The target is a PAS domain-containing protein from Alphaproteobacteria.

Target sequence: MMFPELEADQTFLPSSYGGDIQALMAYWHRIHPTEGLPGRQHFDPIDVPELLPHIWLADVFRDPWRFRLRLIGTAIVAAAGRDSTGLWCDEAFVNFESSSACRHLITCAGDGVPVFCTAPALPKPGRRNLAHRLAQRVHLPLATDGRTTDVVLSLTRYLPA

Starting minibinder sequence: MTLDEILDYVFEESLKEVEKELSKEESKKLVKEAIEVVEKLLEKNGIDLKLEPNSDEAKEVIQKLKDIVISLIKFKRL

Predicted structure:
């Protein structure tokens, strides 16, 4: 595997991404209105129950950019060893503001496009249970008004060690 | 373990978790509703489970289904 895919800002879905990311991408396409982006109101957890443990939602704030963790699926909480729901991303992750994860969220929210990444798991304060594991992530824009992203719908899947 | 036995175990384990935050009666209602979603998911995909009790496979399946149940409840409440 080439390192560029591990750090790349990708706006299309590579075939190397796992089936659950592909399933969420297909679902996100299916819930699109005729024009514009789907909103949180179009996302129904009952439609994708098997994906929910790996899904997380971030609220989008602008001027300046800031992201707050609205909800984190149980598999992500278990892997991280704590539930960071309610925290700002800059509180939950070491050096978040300078990270590629921050850039990915800004690209997704600012440009209204999907972003895909395979990268080592993000470090968290005082937690080492994710060391050396790769994570696949997708970020999908949701816009209540169909135009301005106000929630980022994300899926994180930790790959086997 | 049959599918029914697996789901009974998932119900009890999920109830223990949800009861940490909610009354017993509310917890039972939410877990029951989430289990019904899981049953429909398994039926839709033609999944029939028969697993050796206490096997690693059975433990993994139970944990995965519990994760779905708890996540359904989290997403519906928020």
């Amino acid at each position: 595997m080439m390192f560029p895919e591990l750090e790349a800002d990708q706006t299309f879905l590579p075939s190397s991404y796992g089936g659950d990311i592909q399933a969420l991408m297909a679902y996100w396409h299916r819930i699109h209105p005729t024009e514009g982006l789907p909103g949180r109101q179009h996302f129904d957890p009952i439609d994708v129950p098997e994906l929910l443990p790996h899904i997380w939602l971030a609220d989008v704030f602008r001027d300046p950019w800031r992201f707050r963790l609205r909800l984190i699926g149980t598999a992500i909480v278990a892997a991280a060893g704590r539930d960071s729901t309610g925290l700002w991303c800059d509180e939950a992750f070491v050096n978040f503001e300078s990270s590629s994860a921050c850039r990915h969220l800004i690209t997704c929210a600012g440009d209204g496009v999907p972003v895909f990444c395979t990268a080592p798991a993000l470090p968290k304060p005082g937690r080492r249970n994710l060391a050396h594991r790769l994570a696949q992530r997708v970020h999908l824009p949701l816009a209540t008004d169909g135009r301005t992203t106000d929630v980022v719908l994300s899926l994180t899947r930790y790959l086997p060690a | 373990m049959t599918l029914d036995e697996i789901l009974d175990y998932v119900f009890e384990e999920s109830l223990k978790e949800v009861e940490k935050e909610l009354s017993k009666e509310e917890s039972k209602k939410l877990v029951k509703e989430a289990i019904e979603v899981v049953e429909k998911l398994l039926e839709k995909n033609g999944i029939d489970l028969k697993l050796e009790p206490n096997s690693d496979e059975a433990k993994e399946v139970i944990q995965k289904l519990k994760d779905i149940v708890i996540s359904l409840i989290k997403f519906k409440r928020l």

All structures here were predicted, and each binding outcome was computed from the modelled interface rather than measured.

## Variant 1: Lys74Arg

Lys74Arg, in helix 3 of the binder, ranked about level with the starting design. The lysine had formed a salt bridge with target Asp83 and a hydrogen bond to the backbone of target Ile72, and arginine reproduced both. Either long, positively charged side chain seemed able to serve these partners. The starting design remained the current lead.

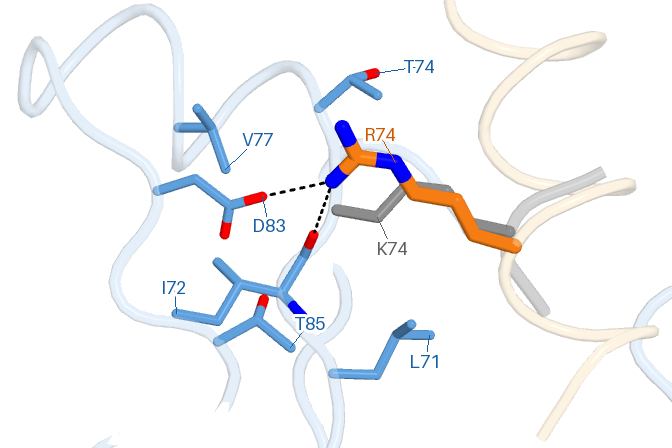
Lys74Arg near target Ile72 and Asp83, with the old side chain in gray, the new one in orange and target residues in blue. Only one of the repeated predictions is pictured each time, with dashes for its possible hydrogen bonds; the text counts only contacts that most of the models share.

## Variant 2: Ile68Leu

Ile68Leu, also in helix 3, gave a far poorer predicted binder. The isoleucine had rested against target Pro49, Glu50 and Pro53, whereas the variant could not be placed reliably on the target. Leucine has the same size and similar hydrophobicity but branches one carbon farther from the backbone, which suggested that shape mattered here. The edit was dropped.

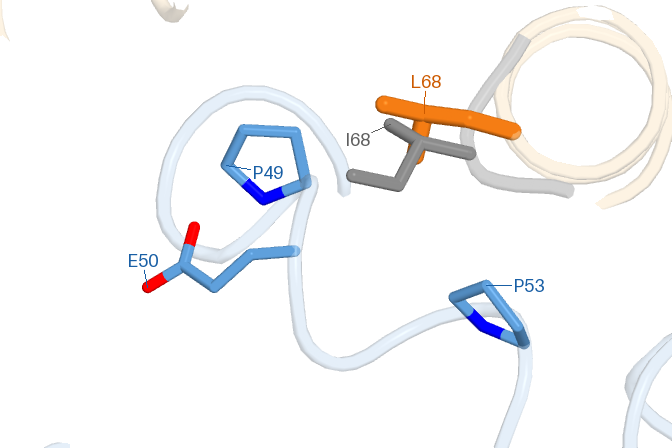
Ile68Leu beside target Pro49, Glu50 and Pro53.

## Variant 3: Leu72Lys

With Leu72Lys in helix 3, the design ranked far worse than the current lead. Binder Leu72 had made nonpolar contact with target Pro49 and Leu52, and no dependable binding arrangement emerged with lysine. A likely reason was the cost of taking a charged group out of water and setting it against a hydrophobic surface. Leucine stayed.

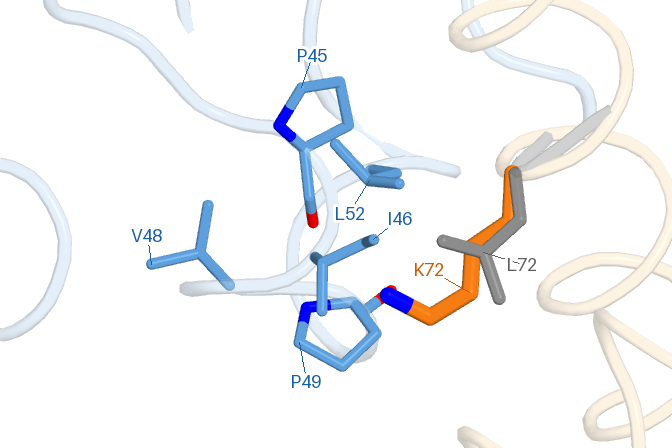
Leu72Lys laid onto the earlier design's pose, near target Pro45, Ile46, Pro49 and Leu52.

## Variant 4: Leu41Trp

Leu41Trp, in helix 2, produced a better predicted binder. Like the leucine before it, tryptophan lay against target Pro49 and Glu50, and it added a hydrogen bond to that glutamate. The indole ring offers a broad face for a proline and an NH donor for a carboxylate, a pairing that plausibly explained the gain. This variant became the current lead, and Trp41 was carried forward.

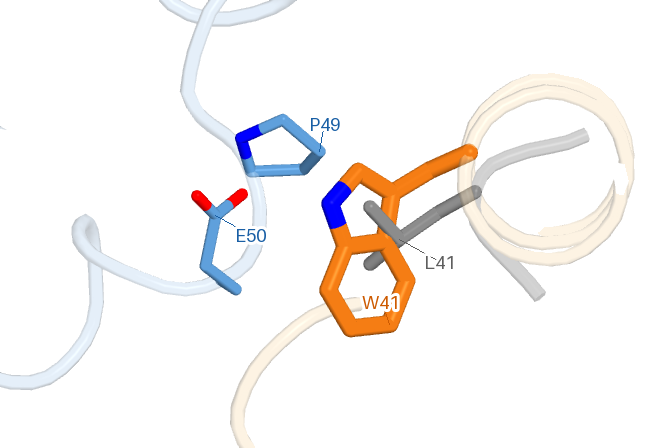
Leu41Trp next to target Pro49 and Glu50.

## Variant 5: Val37Phe

Val37Phe, one turn earlier in helix 2, ranked worse than the current lead. Phenylalanine touched target Ile46 and Pro49 as valine had, but binder Trp41 lost its hydrogen bond to target Glu50, and binder Leu72 shifted from target Pro49 to Ile46. The larger ring may have disturbed its neighbours while finding no new partner of its own. Valine was retained.

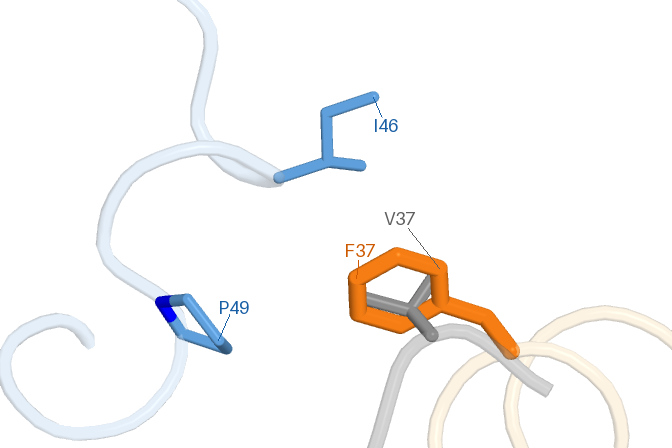
Val37Phe alongside target Ile46 and Pro49.

## Variant 6: Ser71Lys

The helix 3 edit Ser71Lys made a much poorer predicted binder. Serine had sat against target Leu52 and Pro53 while hydrogen bonding to target Thr74; with lysine, the modelled complex became uncertain. That left no trustworthy new contacts to inspect, though a positive charge was probably ill suited to this largely nonpolar spot. The current lead was unchanged.

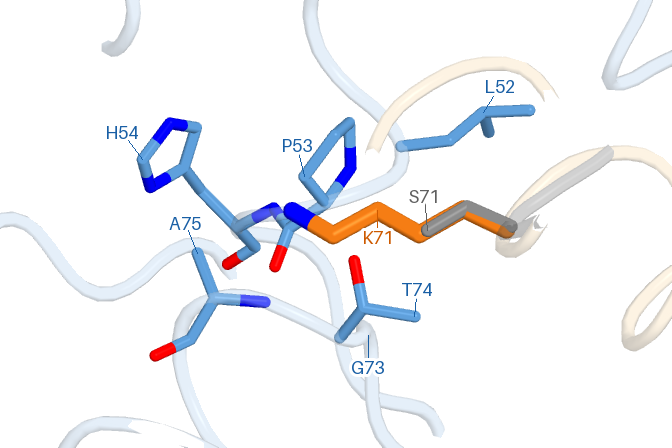
Ser71Lys superimposed on the earlier design's pose, with target Leu52, Pro53, Gly73 and Thr74.

## Variant 7: Phe75Thr

Phe75Thr, late in helix 3, ranked far worse. The phenylalanine ring had nestled among target Phe43, Pro45, Leu52, Ile55, Leu57 and Leu71. Of these, threonine reached only Pro45 and Leu71, although its backbone formed a hydrogen bond to target Arg40. The small polar side chain apparently left a hydrophobic pocket mostly empty, and the new bond did not compensate. The edit was not kept.

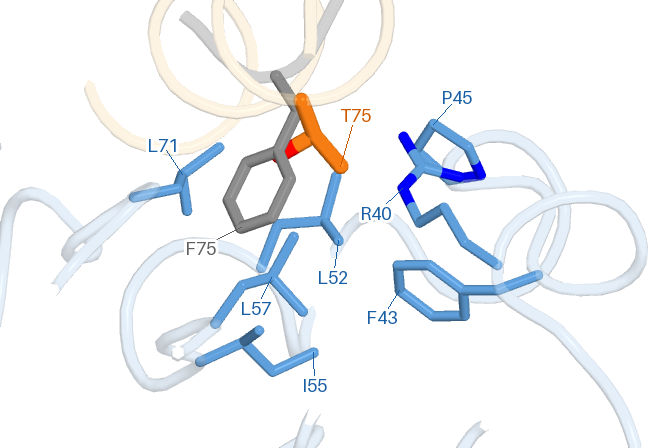
Phe75Thr among target Arg40, Phe43, Pro45, Leu52, Ile55, Leu57 and Leu71.

## Variant 8: Ile68Thr

The Ile68Thr variant was a far poorer predicted binder than the current lead. Threonine stayed in touch with target Pro49 but lost the isoleucine's contacts with target Glu50 and Pro53. It branches at the same carbon as isoleucine, yet is shorter and carries a hydroxyl, so reduced reach and added polarity may both have contributed. Isoleucine remained in place.

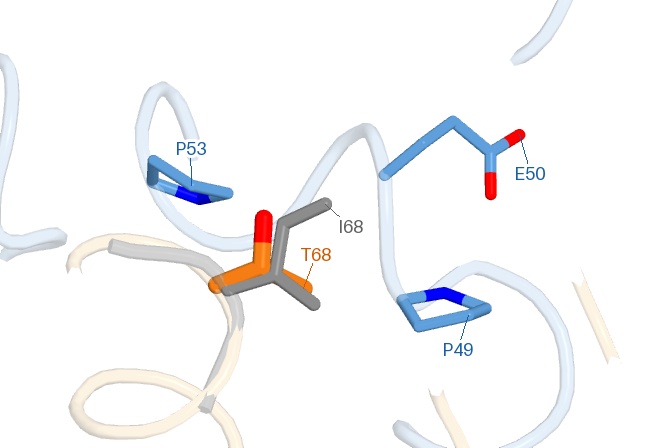
Ile68Thr shown with target Pro49, Glu50 and Pro53.

## Variant 9: Ser71His

Ser71His ranked much worse. Histidine kept the serine's contacts with target Leu52 and Pro53, leaned on target Thr74 and hydrogen bonded to its backbone. Elsewhere, binder Trp41, Phe75 and Leu78 picked up target Ile46, Arg40 and Arg70, respectively. However, binder Val37 left target Pro49, and binder Trp41 parted from target Glu50, hydrogen bond included. Fitting the rigid ring may have shifted helix 2 on the target. The edit was discarded.

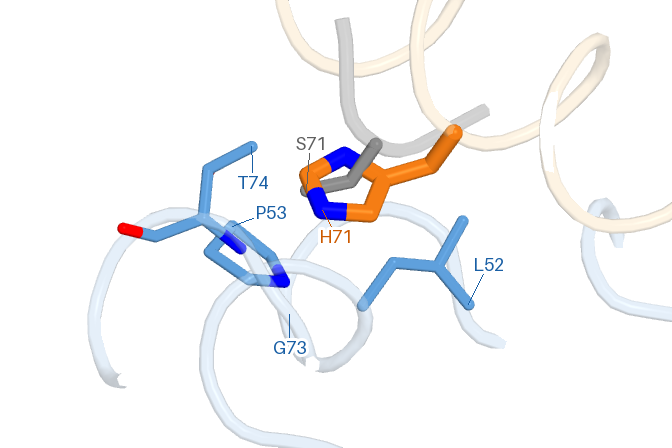
Ser71His near target Leu52, Pro53, Gly73 and Thr74.

## Variant 10: Ile68Arg

Ile68Arg yielded a far poorer predicted binder. Arginine met target Pro49, Glu50 and Pro53 just as isoleucine had, so the contacts alone did not explain the drop. No salt bridge to that glutamate appeared, and one possibility was that the bulky charged group gained too little to offset lying near the prolines. The current lead stood.

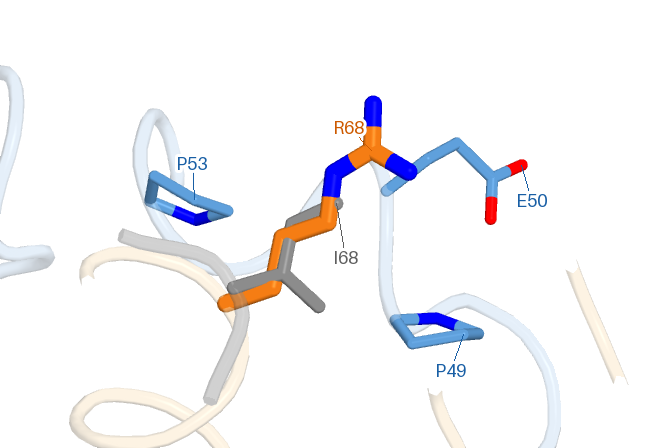
Ile68Arg next to target Pro49, Glu50 and Pro53.

## Variant 11: Ser71Leu

With Ser71Leu, the design ranked far worse. The new leucine touched target Leu52, Pro53, Gly73 and Thr74 but could not make the serine's hydrogen bond. Contacts also disappeared between binder Val37 and target Pro49, binder Asp67 and target Pro53, and binder Ile68 and target Glu50. Its branched bulk may have propped the neighbouring surfaces apart, despite its hydrophobic character. The edit was not carried forward.

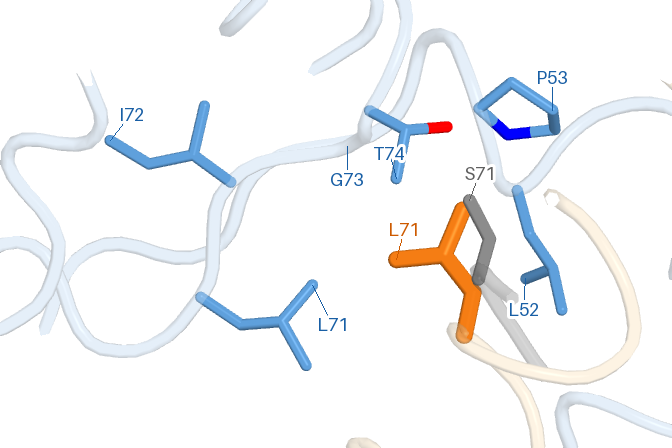
Binder Ser71Leu with target Leu52, Pro53, Leu71, Gly73 and Thr74.

## Variant 12: Ile70Ala

Ile70Ala, in helix 3, left the ranking essentially unchanged. Alanine still touched target Thr74, the isoleucine's partner, and binder Lys74 gained a hydrogen bond to target Thr85. The larger side chain seemed dispensable, although the new bond could have masked a small loss. With no clear gain, the current lead kept isoleucine.

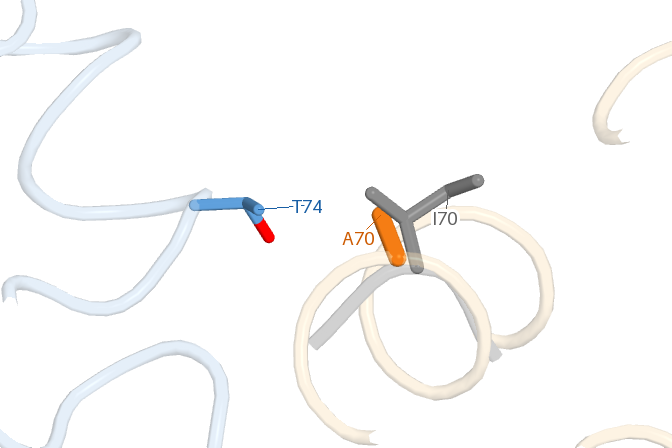
Ile70Ala beside target Thr74.

## Variant 13: Ile68Gln

Ile68Gln was a poorer predicted binder than the current lead. Glutamine preserved the contacts with target Pro49, Glu50 and Pro53, while binder Leu72 exchanged target Pro49 for Ile46. These small changes offered no clear explanation, but a flexible side chain ending in a polar amide may have matched the proline rings less well than isoleucine. The edit was dropped.

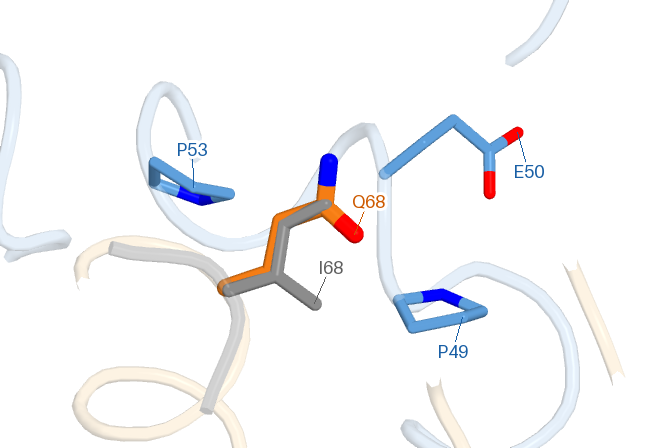
Ile68Gln alongside target Pro49, Glu50 and Pro53.

## Variant 14: Ile68Lys

The variant carrying Ile68Lys ranked far worse. Where isoleucine had covered target Pro49, Glu50 and Pro53, lysine gave no convincing docked structure. Together with the arginine result, this suggested that a nearby glutamate was not enough to make the position hospitable to a positive charge. The current lead did not change.

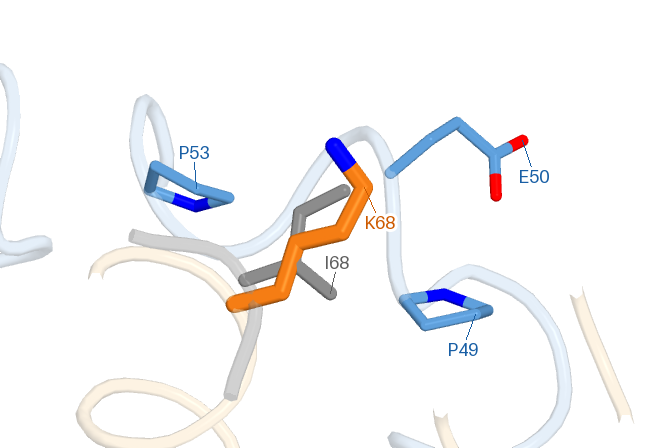
Ile68Lys near target Pro49, Glu50 and Pro53.

## Variant 15: Ile68Val

Ile68Val ranked worse than the current lead. Valine, one carbon smaller than isoleucine, held on to target Pro49 and Pro53 but no longer reached target Glu50. The setback was milder than with leucine or threonine, consistent with a preference for a nonpolar side chain branched next to the backbone. Isoleucine, whose extra length also appeared to count, was kept.

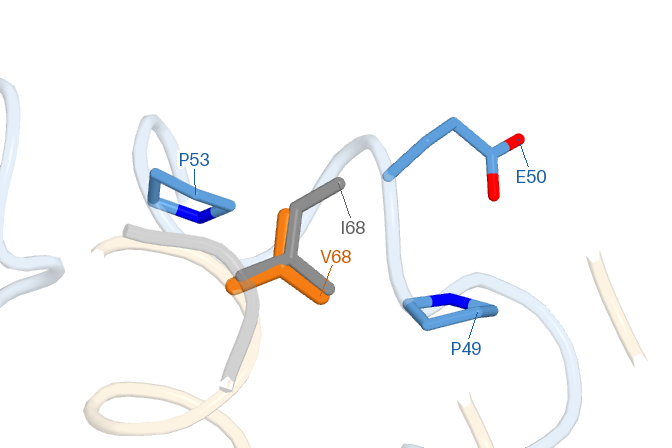
Ile68Val shown with target Pro49, Glu50 and Pro53.

## Variant 16: Leu78Met

Leu78Met, at the binder's C terminus just beyond helix 3, gave a comparable predicted binder. Methionine maintained the leucine's contact with target Leu71 and extended to target Arg70. The added contact brought no evident benefit, perhaps because a terminal residue is loosely held and either hydrophobic side chain could serve. The current lead retained leucine.

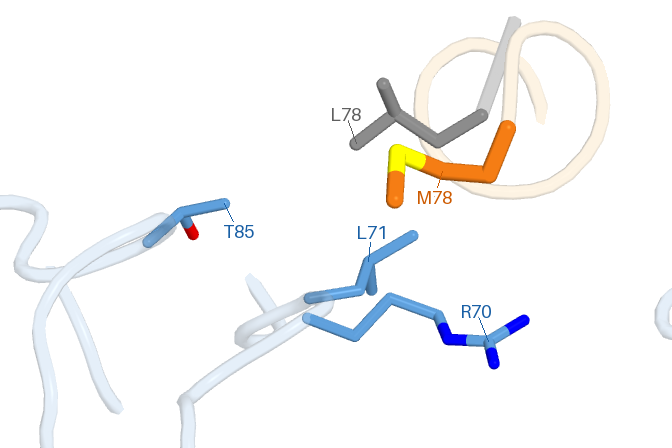
Leu78Met beside target Arg70, Leu71 and Thr85.

## Variant 17: Asp67Thr

Asp67Thr, in helix 3, ranked far worse. Both aspartate and threonine lay against target Pro53 and used their backbone to hydrogen bond with target Thr74, so the contacts did not account for the result. Loss of the negative charge or threonine's awkward branching within a helix might have played a part. Aspartate stayed.

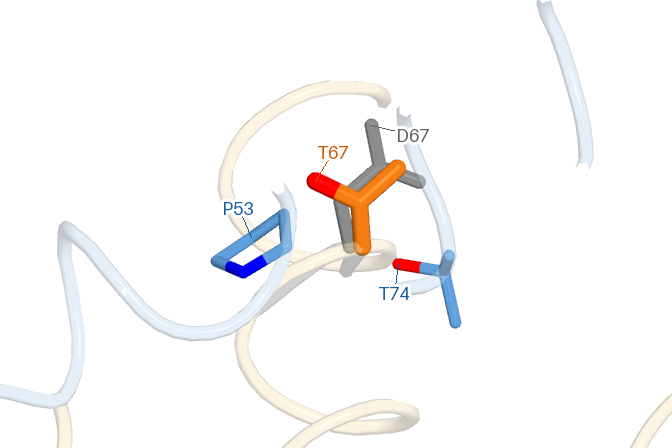
Asp67Thr next to target Pro53 and Thr74.

## Variant 18: Ser71Met

Ser71Met made a far better predicted binder and became the current lead. Methionine gave up the serine's hydrogen bond, kept target Leu52 and Pro53, and stretched across target Leu71, Gly73 and Thr74. Around it, binder Leu72, Phe75 and Leu78 gained target Ile46, Arg40 and Arg70, respectively. Binder Val37 and Leu72 lost target Pro49, and binder Phe75 lost target Ile55.

Methionine is uncharged, unbranched and flexible, a combination that lysine, histidine and leucine each lacked. This probably let it reach target Leu71 while binder Trp41 and Ile68 kept their contacts.

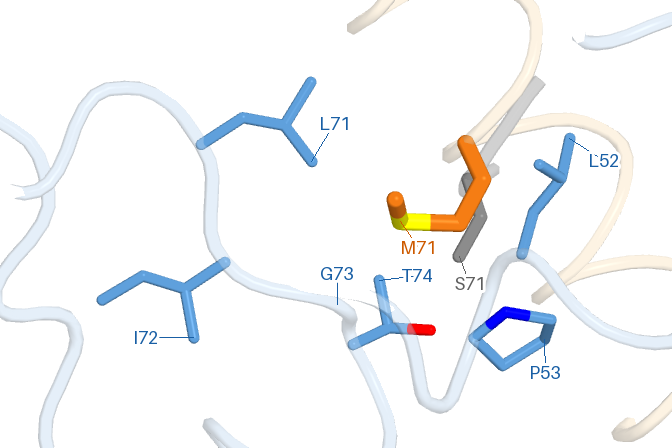
Binder Ser71Met among target Leu52, Pro53, Leu71, Gly73 and Thr74.

## Final design

The best design overall was Leu41Trp + Ser71Met. It ranked far better than the starting design, and its interface was predicted with confidence.

Final sequence: MTLDEILDYVFEESLKEVEKELSKEESKKLVKEAIEVVEKWLEKNGIDLKLEPNSDEAKEVIQKLKDIVIMLIKFKRL

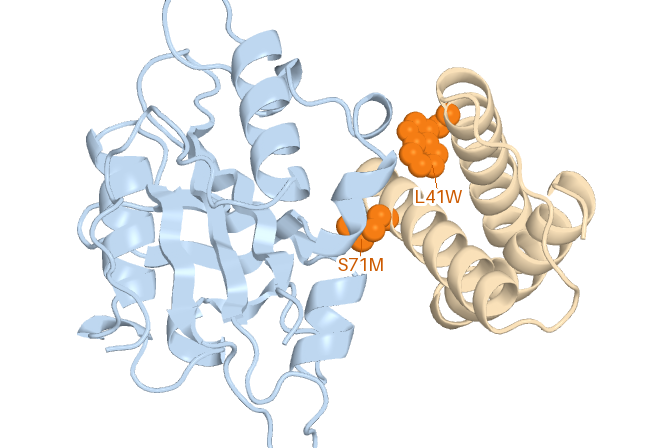
The whole final complex, with the target in pale blue, the binder in pale orange and the side chains of Leu41Trp + Ser71Met as orange spheres.

## What this target wants from a binder

The predictions favored a closely fitted hydrophobic face on binder helix 3. That meant a large nonpolar side chain such as Phe75 for the pocket around target Phe43, Leu52 and Leu57, with binder Leu72 beside it and a slender, flexible Met71 extending to target Leu71. At binder position 68, isoleucine outranked every replacement tried against target Pro49, Glu50 and Pro53. On helix 2, they favored a compact Val37 and the hydrogen-bonding ring of Trp41 next to target Glu50.

Among the binder's polar positions, aspartate was preferred to threonine at 67, and either lysine or arginine at 74 paired with target Asp83. Binder positions 70 and 78 were more forgiving, accepting alanine and methionine, respectively.

The predictions argued against positive charge at binder positions 68, 71 and 72, a ring or branched bulk like that of histidine or leucine at 71, a large aromatic at 37, and a small polar residue at 75. Hydrophobicity alone was not enough: the favored side chains fitted their own patch of the target while leaving the neighbouring interactions largely intact.